Client: My target is a DUF4375 domain-containing protein.

Target sequence: MKYVAIDEQDEKGFEEYIESLKKSGMELSEEEIQEIKNDINDQVAFCLMNNDKKFDEIFEKVSEINEEAYLNGYGWAALIESYLENNYPELYEDYDSDPEAGGYVGRYFGNTKENWEKIQKVTEIVEDLIENEDKIYKYIEENGDDIFWDSF

Starting minibinder: MKPNITIEEIKELYEKAKNGDEEAAKKLLKVLDIIYNNDKEEFLEIYRELKKEYGDELDEFFKALLKEIVKGKSKDYGTISFLIKYFPLIAEQ

Consultant: Every structure and binding outcome here is a computed prediction, not a measurement.

Client: The first round is D33→L. Binder D33 hydrogen-bonds to target Y74 and the A101 backbone, close to the like-charged E100. Is the variant predicted to bind better?

Consultant: No, far worse. No reliable pose emerges, but I infer that those hydrogen bonds matter more than relieving the charge repulsion. The starting design remains the parent sequence.

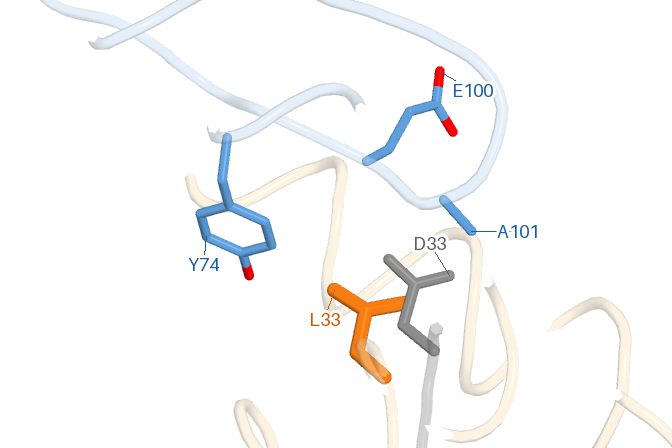
D33→L is shown with the old side chain gray, the new one orange, and target Y74, E100 and A101 blue. Throughout, dashed lines are the polar contacts of just the one model drawn; a bond that most other predictions lack is treated as absent in the text.

Client: Next is K30→L/D33→A/K67→Y. Besides D33, this changes K30, which lies against target Y74 and salt-bridges D150, and K67, which touches target M26. Would it lose grip?

Consultant: Yes, its predicted grip loosens. The binder cannot be placed reliably. Losing D33 again is a plausible cause, though the replacements cannot be separated.

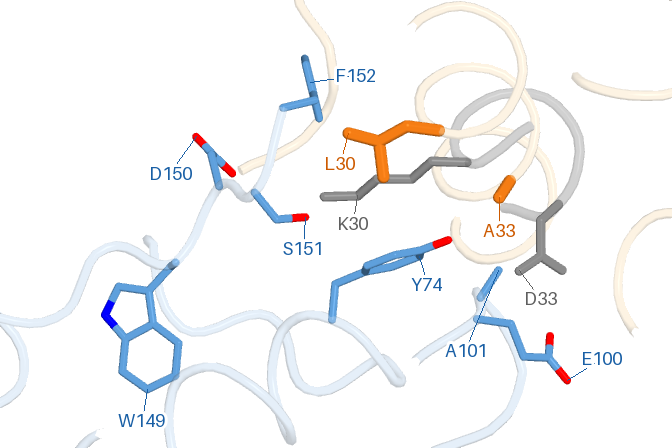
K30→L/D33→A is shown with target residues including Y74, A101 and D150.

Client: How does V31→L/V70→K/K75→T affect complex formation? V31 touches target F152, V70 nestles against target L21, M26 and I36, and K75 grazes target R107.

Consultant: It is predicted to be disfavoured, with no dependable pose. I suspect the charged lysine facing a hydrophobic patch, but it is not tested alone.

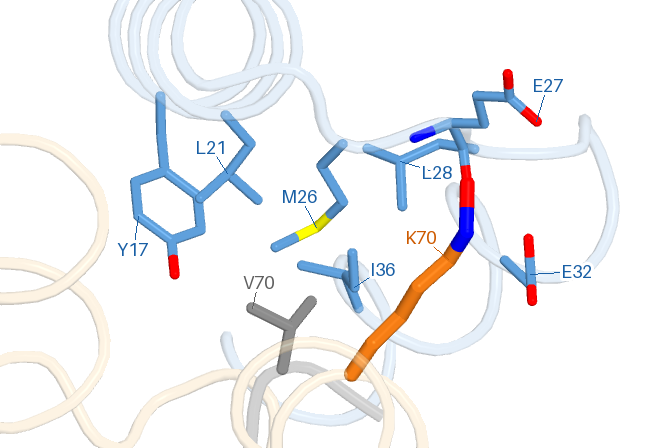
V70→K is shown with target residues including L21, M26 and I36.

Client: Can I order M1→F/N37→M/K85→H without losing binding? The old residues touch target Y70, A101 and, faintly, E100, respectively.

Consultant: Yes, predicted binding holds steady. F1 adds target S151, M37 adds target G102, and H85 has no lasting contact. The extra packing brings no net gain, so the parent sequence stays.

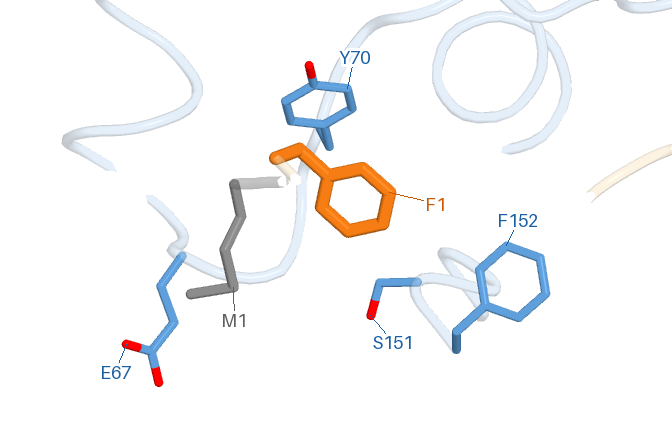
M1→F is shown with target E67, Y70, S151 and F152.

Client: K75→Y replaces the loop lysine that grazes target R107. Is this the better binder?

Consultant: No, it is predicted comparable and is not kept. Y75 rests on target D39 and F109, and its backbone hydrogen-bonds to R107. Added contacts need not mean an improvement.

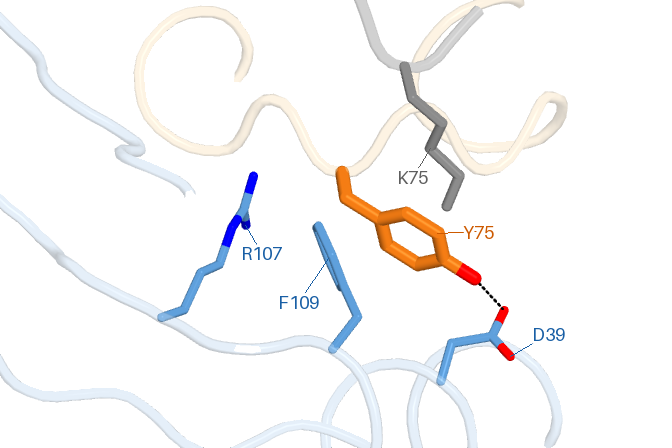
K75→Y is shown with target D39, R107 and F109, the old binder overlaid on the new pose.

Client: K40→E reverses a charge in helix 3, where the lysine has no regular target contact. Would the grip loosen?

Consultant: No, the modelled grip stays about the same, probably because E40 also stays clear of the target. The parent sequence is unchanged.

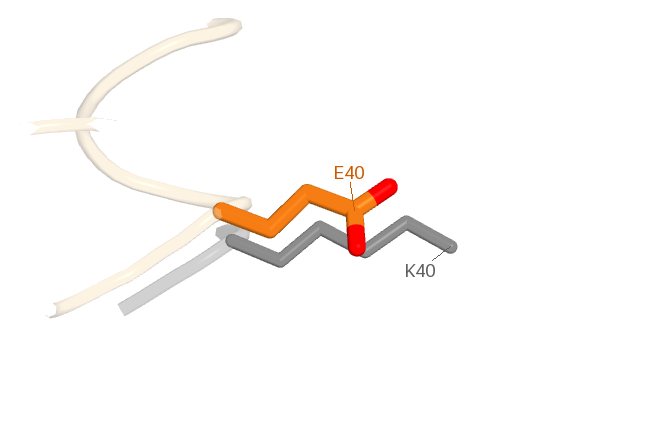
K40→E is shown with no target residue close enough to draw.

Client: Predict complex formation for N37→Y/K63→L/A91→K. N37 in helix 2 touches target A101, K63 in helix 4 skims target G25, and A91 in helix 5 has no settled partner.

Consultant: It is predicted to be favoured, and this becomes the parent sequence. Y37 covers target A101 and G102, L63 settles on target G25, and K91 hydrogen-bonds to the backbone of target K23. Larger or greasier side chains may suit these small residues, but M37 reached the same pair without a net gain, and no replacement earns the credit alone.

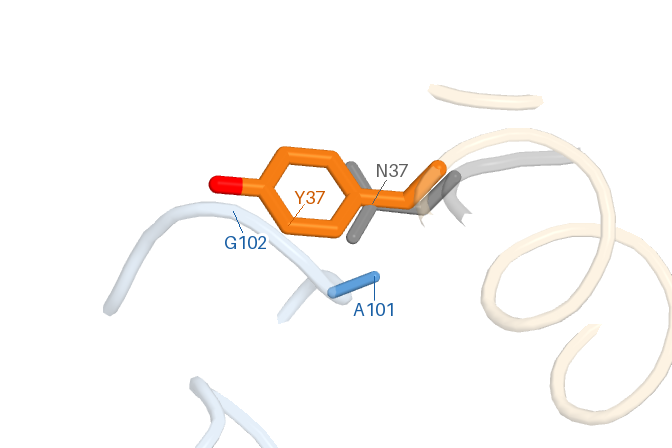
N37→Y is shown with target A101 and G102.

Client: Can I safely order L63→H/V70→P/K73→A? L63 sits on target G25, V70 on the target's hydrophobic patch, and loop residue K73 has no stable contact.

Consultant: No, predicted binding drops sharply, leaving no trustworthy pose. Proline may distort helix 4 at that patch, although the other replacements could contribute.

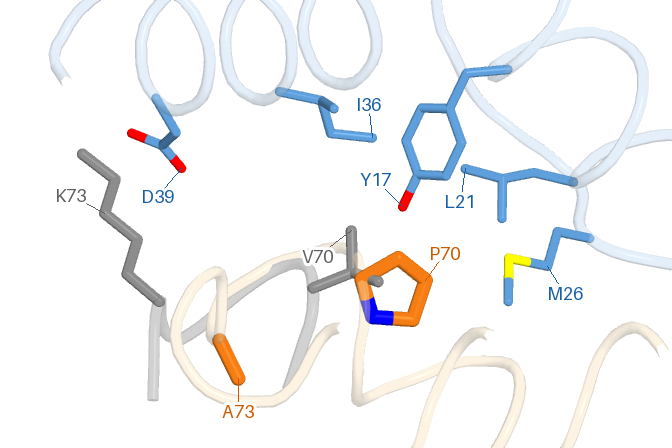
V70→P/K73→A is shown with target Y17, L21, M26, I36 and D39.

Client: In I34→W/K73→H/G78→F, I34 leans on target Y74, K73 is unengaged, and G78 just reaches target D98. Is the variant predicted to bind better?

Consultant: No, worse. W34 meets target A101 and F152, F78 meets target C47 and V105, and H73 stays free. Hydrogen bonds from D33 to target Y74 and from K30 to the target D150 backbone disappear, so the added bulk may displace useful polar contacts.

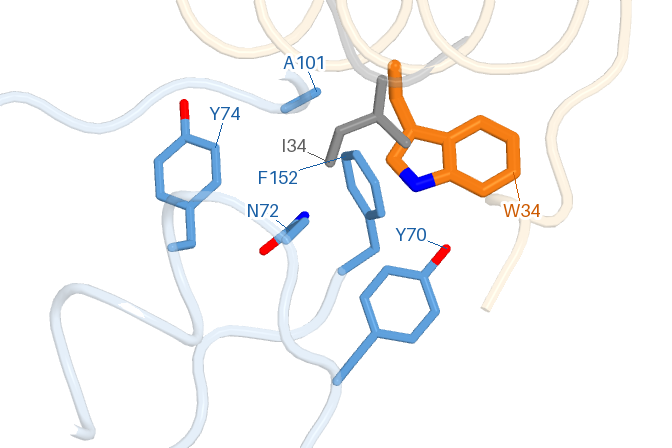
I34→W is shown with target Y70, N72, Y74, A101 and F152.

Client: Would K2→S/P3→K/K30→I lose grip? All three old residues touch target F152, K2 only lightly, and K30 also engages target Y74 and D150.

Consultant: No, the predicted grip is about the same, and the parent sequence stays. S2 and K3 make no lasting contact, and I30 keeps only target Y74. Binder I5 and I34 pick up target F152, perhaps compensating. The salt bridge seems dispensable here.

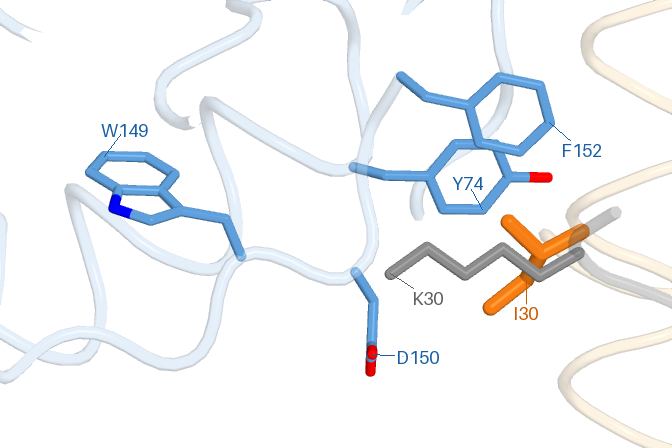
K30→I is shown with target Y74, W149, D150 and F152.

Client: What does I69→L do to complex formation? I69, in helix 4, makes no sustained target contact.

Consultant: It is predicted to be favoured, and L69 joins the parent sequence. It has no steady partner either, but binder N38 gains a hydrogen bond to target Y70, and K71 one to the target E27 backbone, while some packing is lost elsewhere. The benefit is presumably indirect, perhaps through how the binder's helices settle.

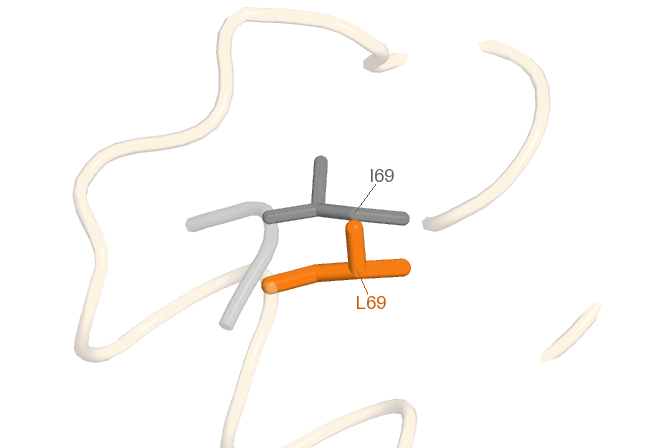
I69→L is shown with no target residue in drawing range.

Client: Can I order K30→P/L66→V/L83→K without worry? K30 engages target Y74, D150 and F152, L66 presses on target M26, and L83 brushes target S24.

Consultant: No, binding is expected to fall steeply. The pose shifts: P30 retains only target Y74, V66 hardly reaches target M26, and K83 has no regular contact. A proline in helix 2 and thinner packing from helix 4 are both plausible causes.

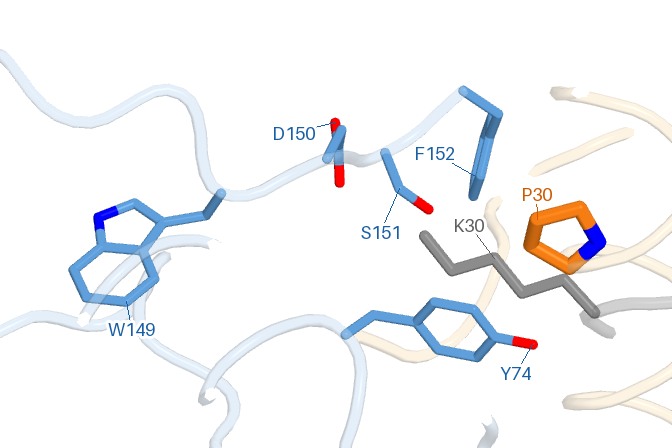
K30→P is shown with target residues including Y74, D150 and F152.

Client: This round is L69→A/Y77→F/I80→G. L69 has no direct partner. In helix 5, Y77 touches target I40 and makes a backbone hydrogen bond to target D98, while I80 lies on target Y17. Is it predicted to bind better?

Consultant: No, far worse. None of the new residues holds a target contact, and the hydrogen bonds that arrived with L69 vanish. Smaller side chains and a flexible glycine may undermine these helices, though the individual effects are unresolved.

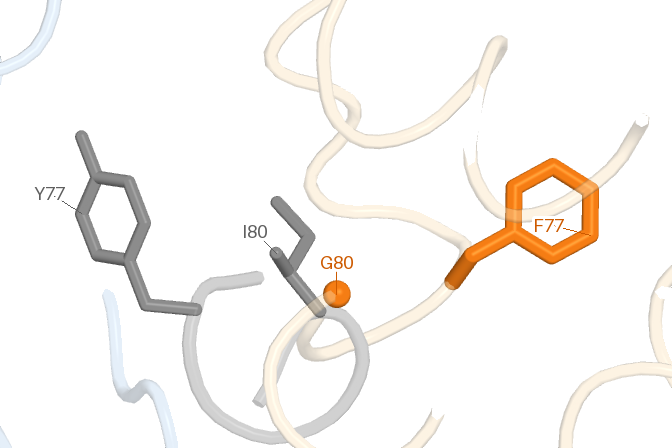
Y77→F/I80→G is shown with the old binder overlaid on the new pose and no target residue near enough to draw.

Client: S74→N changes a loop serine with no persistent target contact. Would it lose grip?

Consultant: Yes, the computed grip loosens. N74 only grazes target R107, while K71 loses its hydrogen bond to target E27, and K73 a salt bridge to target E35. The serine may help position its neighbours.

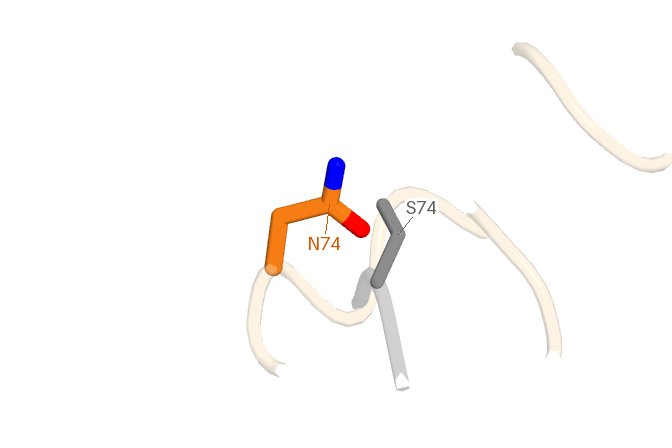
S74→N is shown with no target residue close enough to include.

Client: Predict complex formation for E60→K/K71→L/P88→D. K71 in helix 4 salt-bridges target E32 and hydrogen-bonds to the E27 backbone. Binder E60 and P88 lack regular contacts.

Consultant: It is predicted to be favoured, and all three enter the parent sequence. L71 lies against target M26 and E32, V70 regains target I36, and K60 and D88 stay unengaged. Wider hydrophobic coverage may outweigh the lost polar bonds, but L71 is not tested alone.

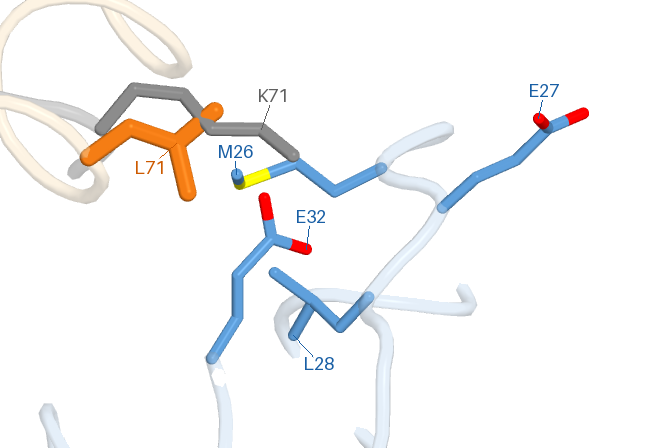
K71→L is shown with target M26, E27, L28 and E32.

Client: Loop residue D76 sits near the like-charged target D98. Can I order D76→W without losing binding?

Consultant: No, predicted binding drops. W76 finds no stable partner, and V70 and L71 lose target M26, although other helix 4 contacts form. The bulky ring may unsettle the loop and the adjoining helix.

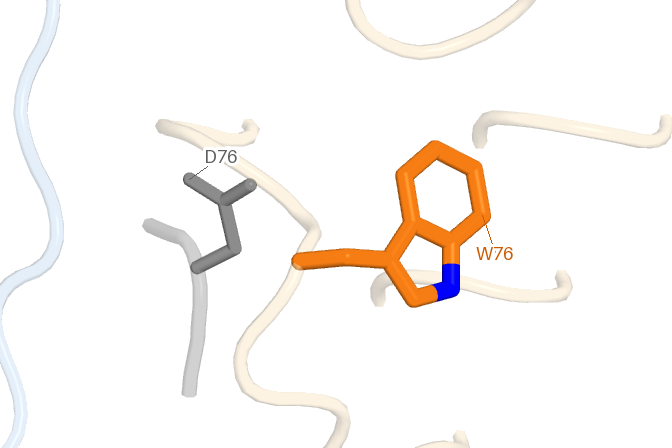
D76→W is shown with the old binder overlaid on the new pose and no target residue in drawing range.

Client: V31→A trims a helix 2 residue resting on target F152. Is it the better binder?

Consultant: No, it is predicted comparable and is not kept. A31 still touches target F152, and binder I5 joins it, which may make up for the smaller side chain.

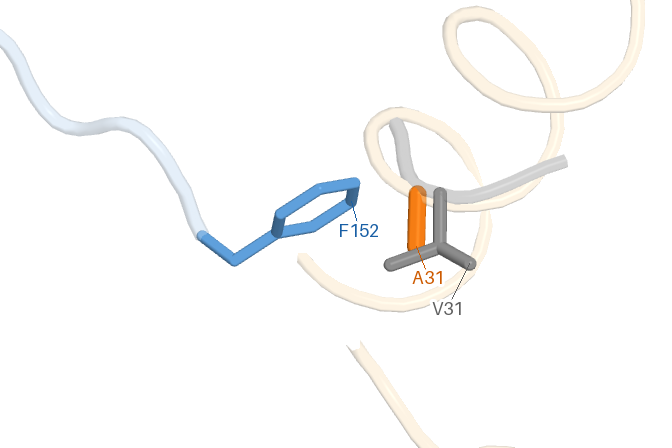
V31→A is shown with target F152.

Client: Which design comes out best overall?

Consultant: The one carrying N37→Y/E60→K/K63→L/I69→L/K71→L/P88→D/A91→K. It is predicted to bind far better than the start, with a confidently modelled interface.

Final sequence: MKPNITIEEIKELYEKAKNGDEEAAKKLLKVLDIIYYNDKEEFLEIYRELKKEYGDELDKFFLALLKELVLGKSKDYGTISFLIKYFDLIKEQ

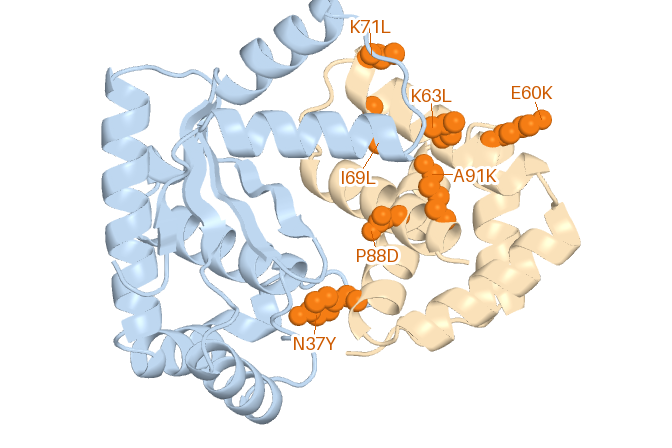
The final complex is shown with the target pale blue, the binder pale orange, and side chains that differ from the start as orange spheres.

Client: What does this target want from a binder?

Consultant: The predictions favour hydrophobic coverage of target Y17, L21, G25, M26, I36 and I40, supplied by binder L63, L66, V70, L71, Y77, I80 and I84. Leucine at binder position 69 appears to help indirectly, and it is the only gain traced to a single replacement.

On helix 2, they favour a small hydrogen-bonding side chain, D33, facing target Y74 and A101, with nonpolar I34 and aromatic Y37 alongside. On helix 5, polar S81 and positive K85 meet target E100, while K91 reaches the target K23 backbone. Binder positions 1 to 3, 30, 31, 40 and 75 tolerate some change.

The predictions argue against leucine at 33, asparagine at 74 and tryptophan at 76. With less certainty, since these come from combined replacements, they also discourage charge at 70, proline at 30 or 70, large aromatics at 34 and 78, and shrinking 66, 69 or 80.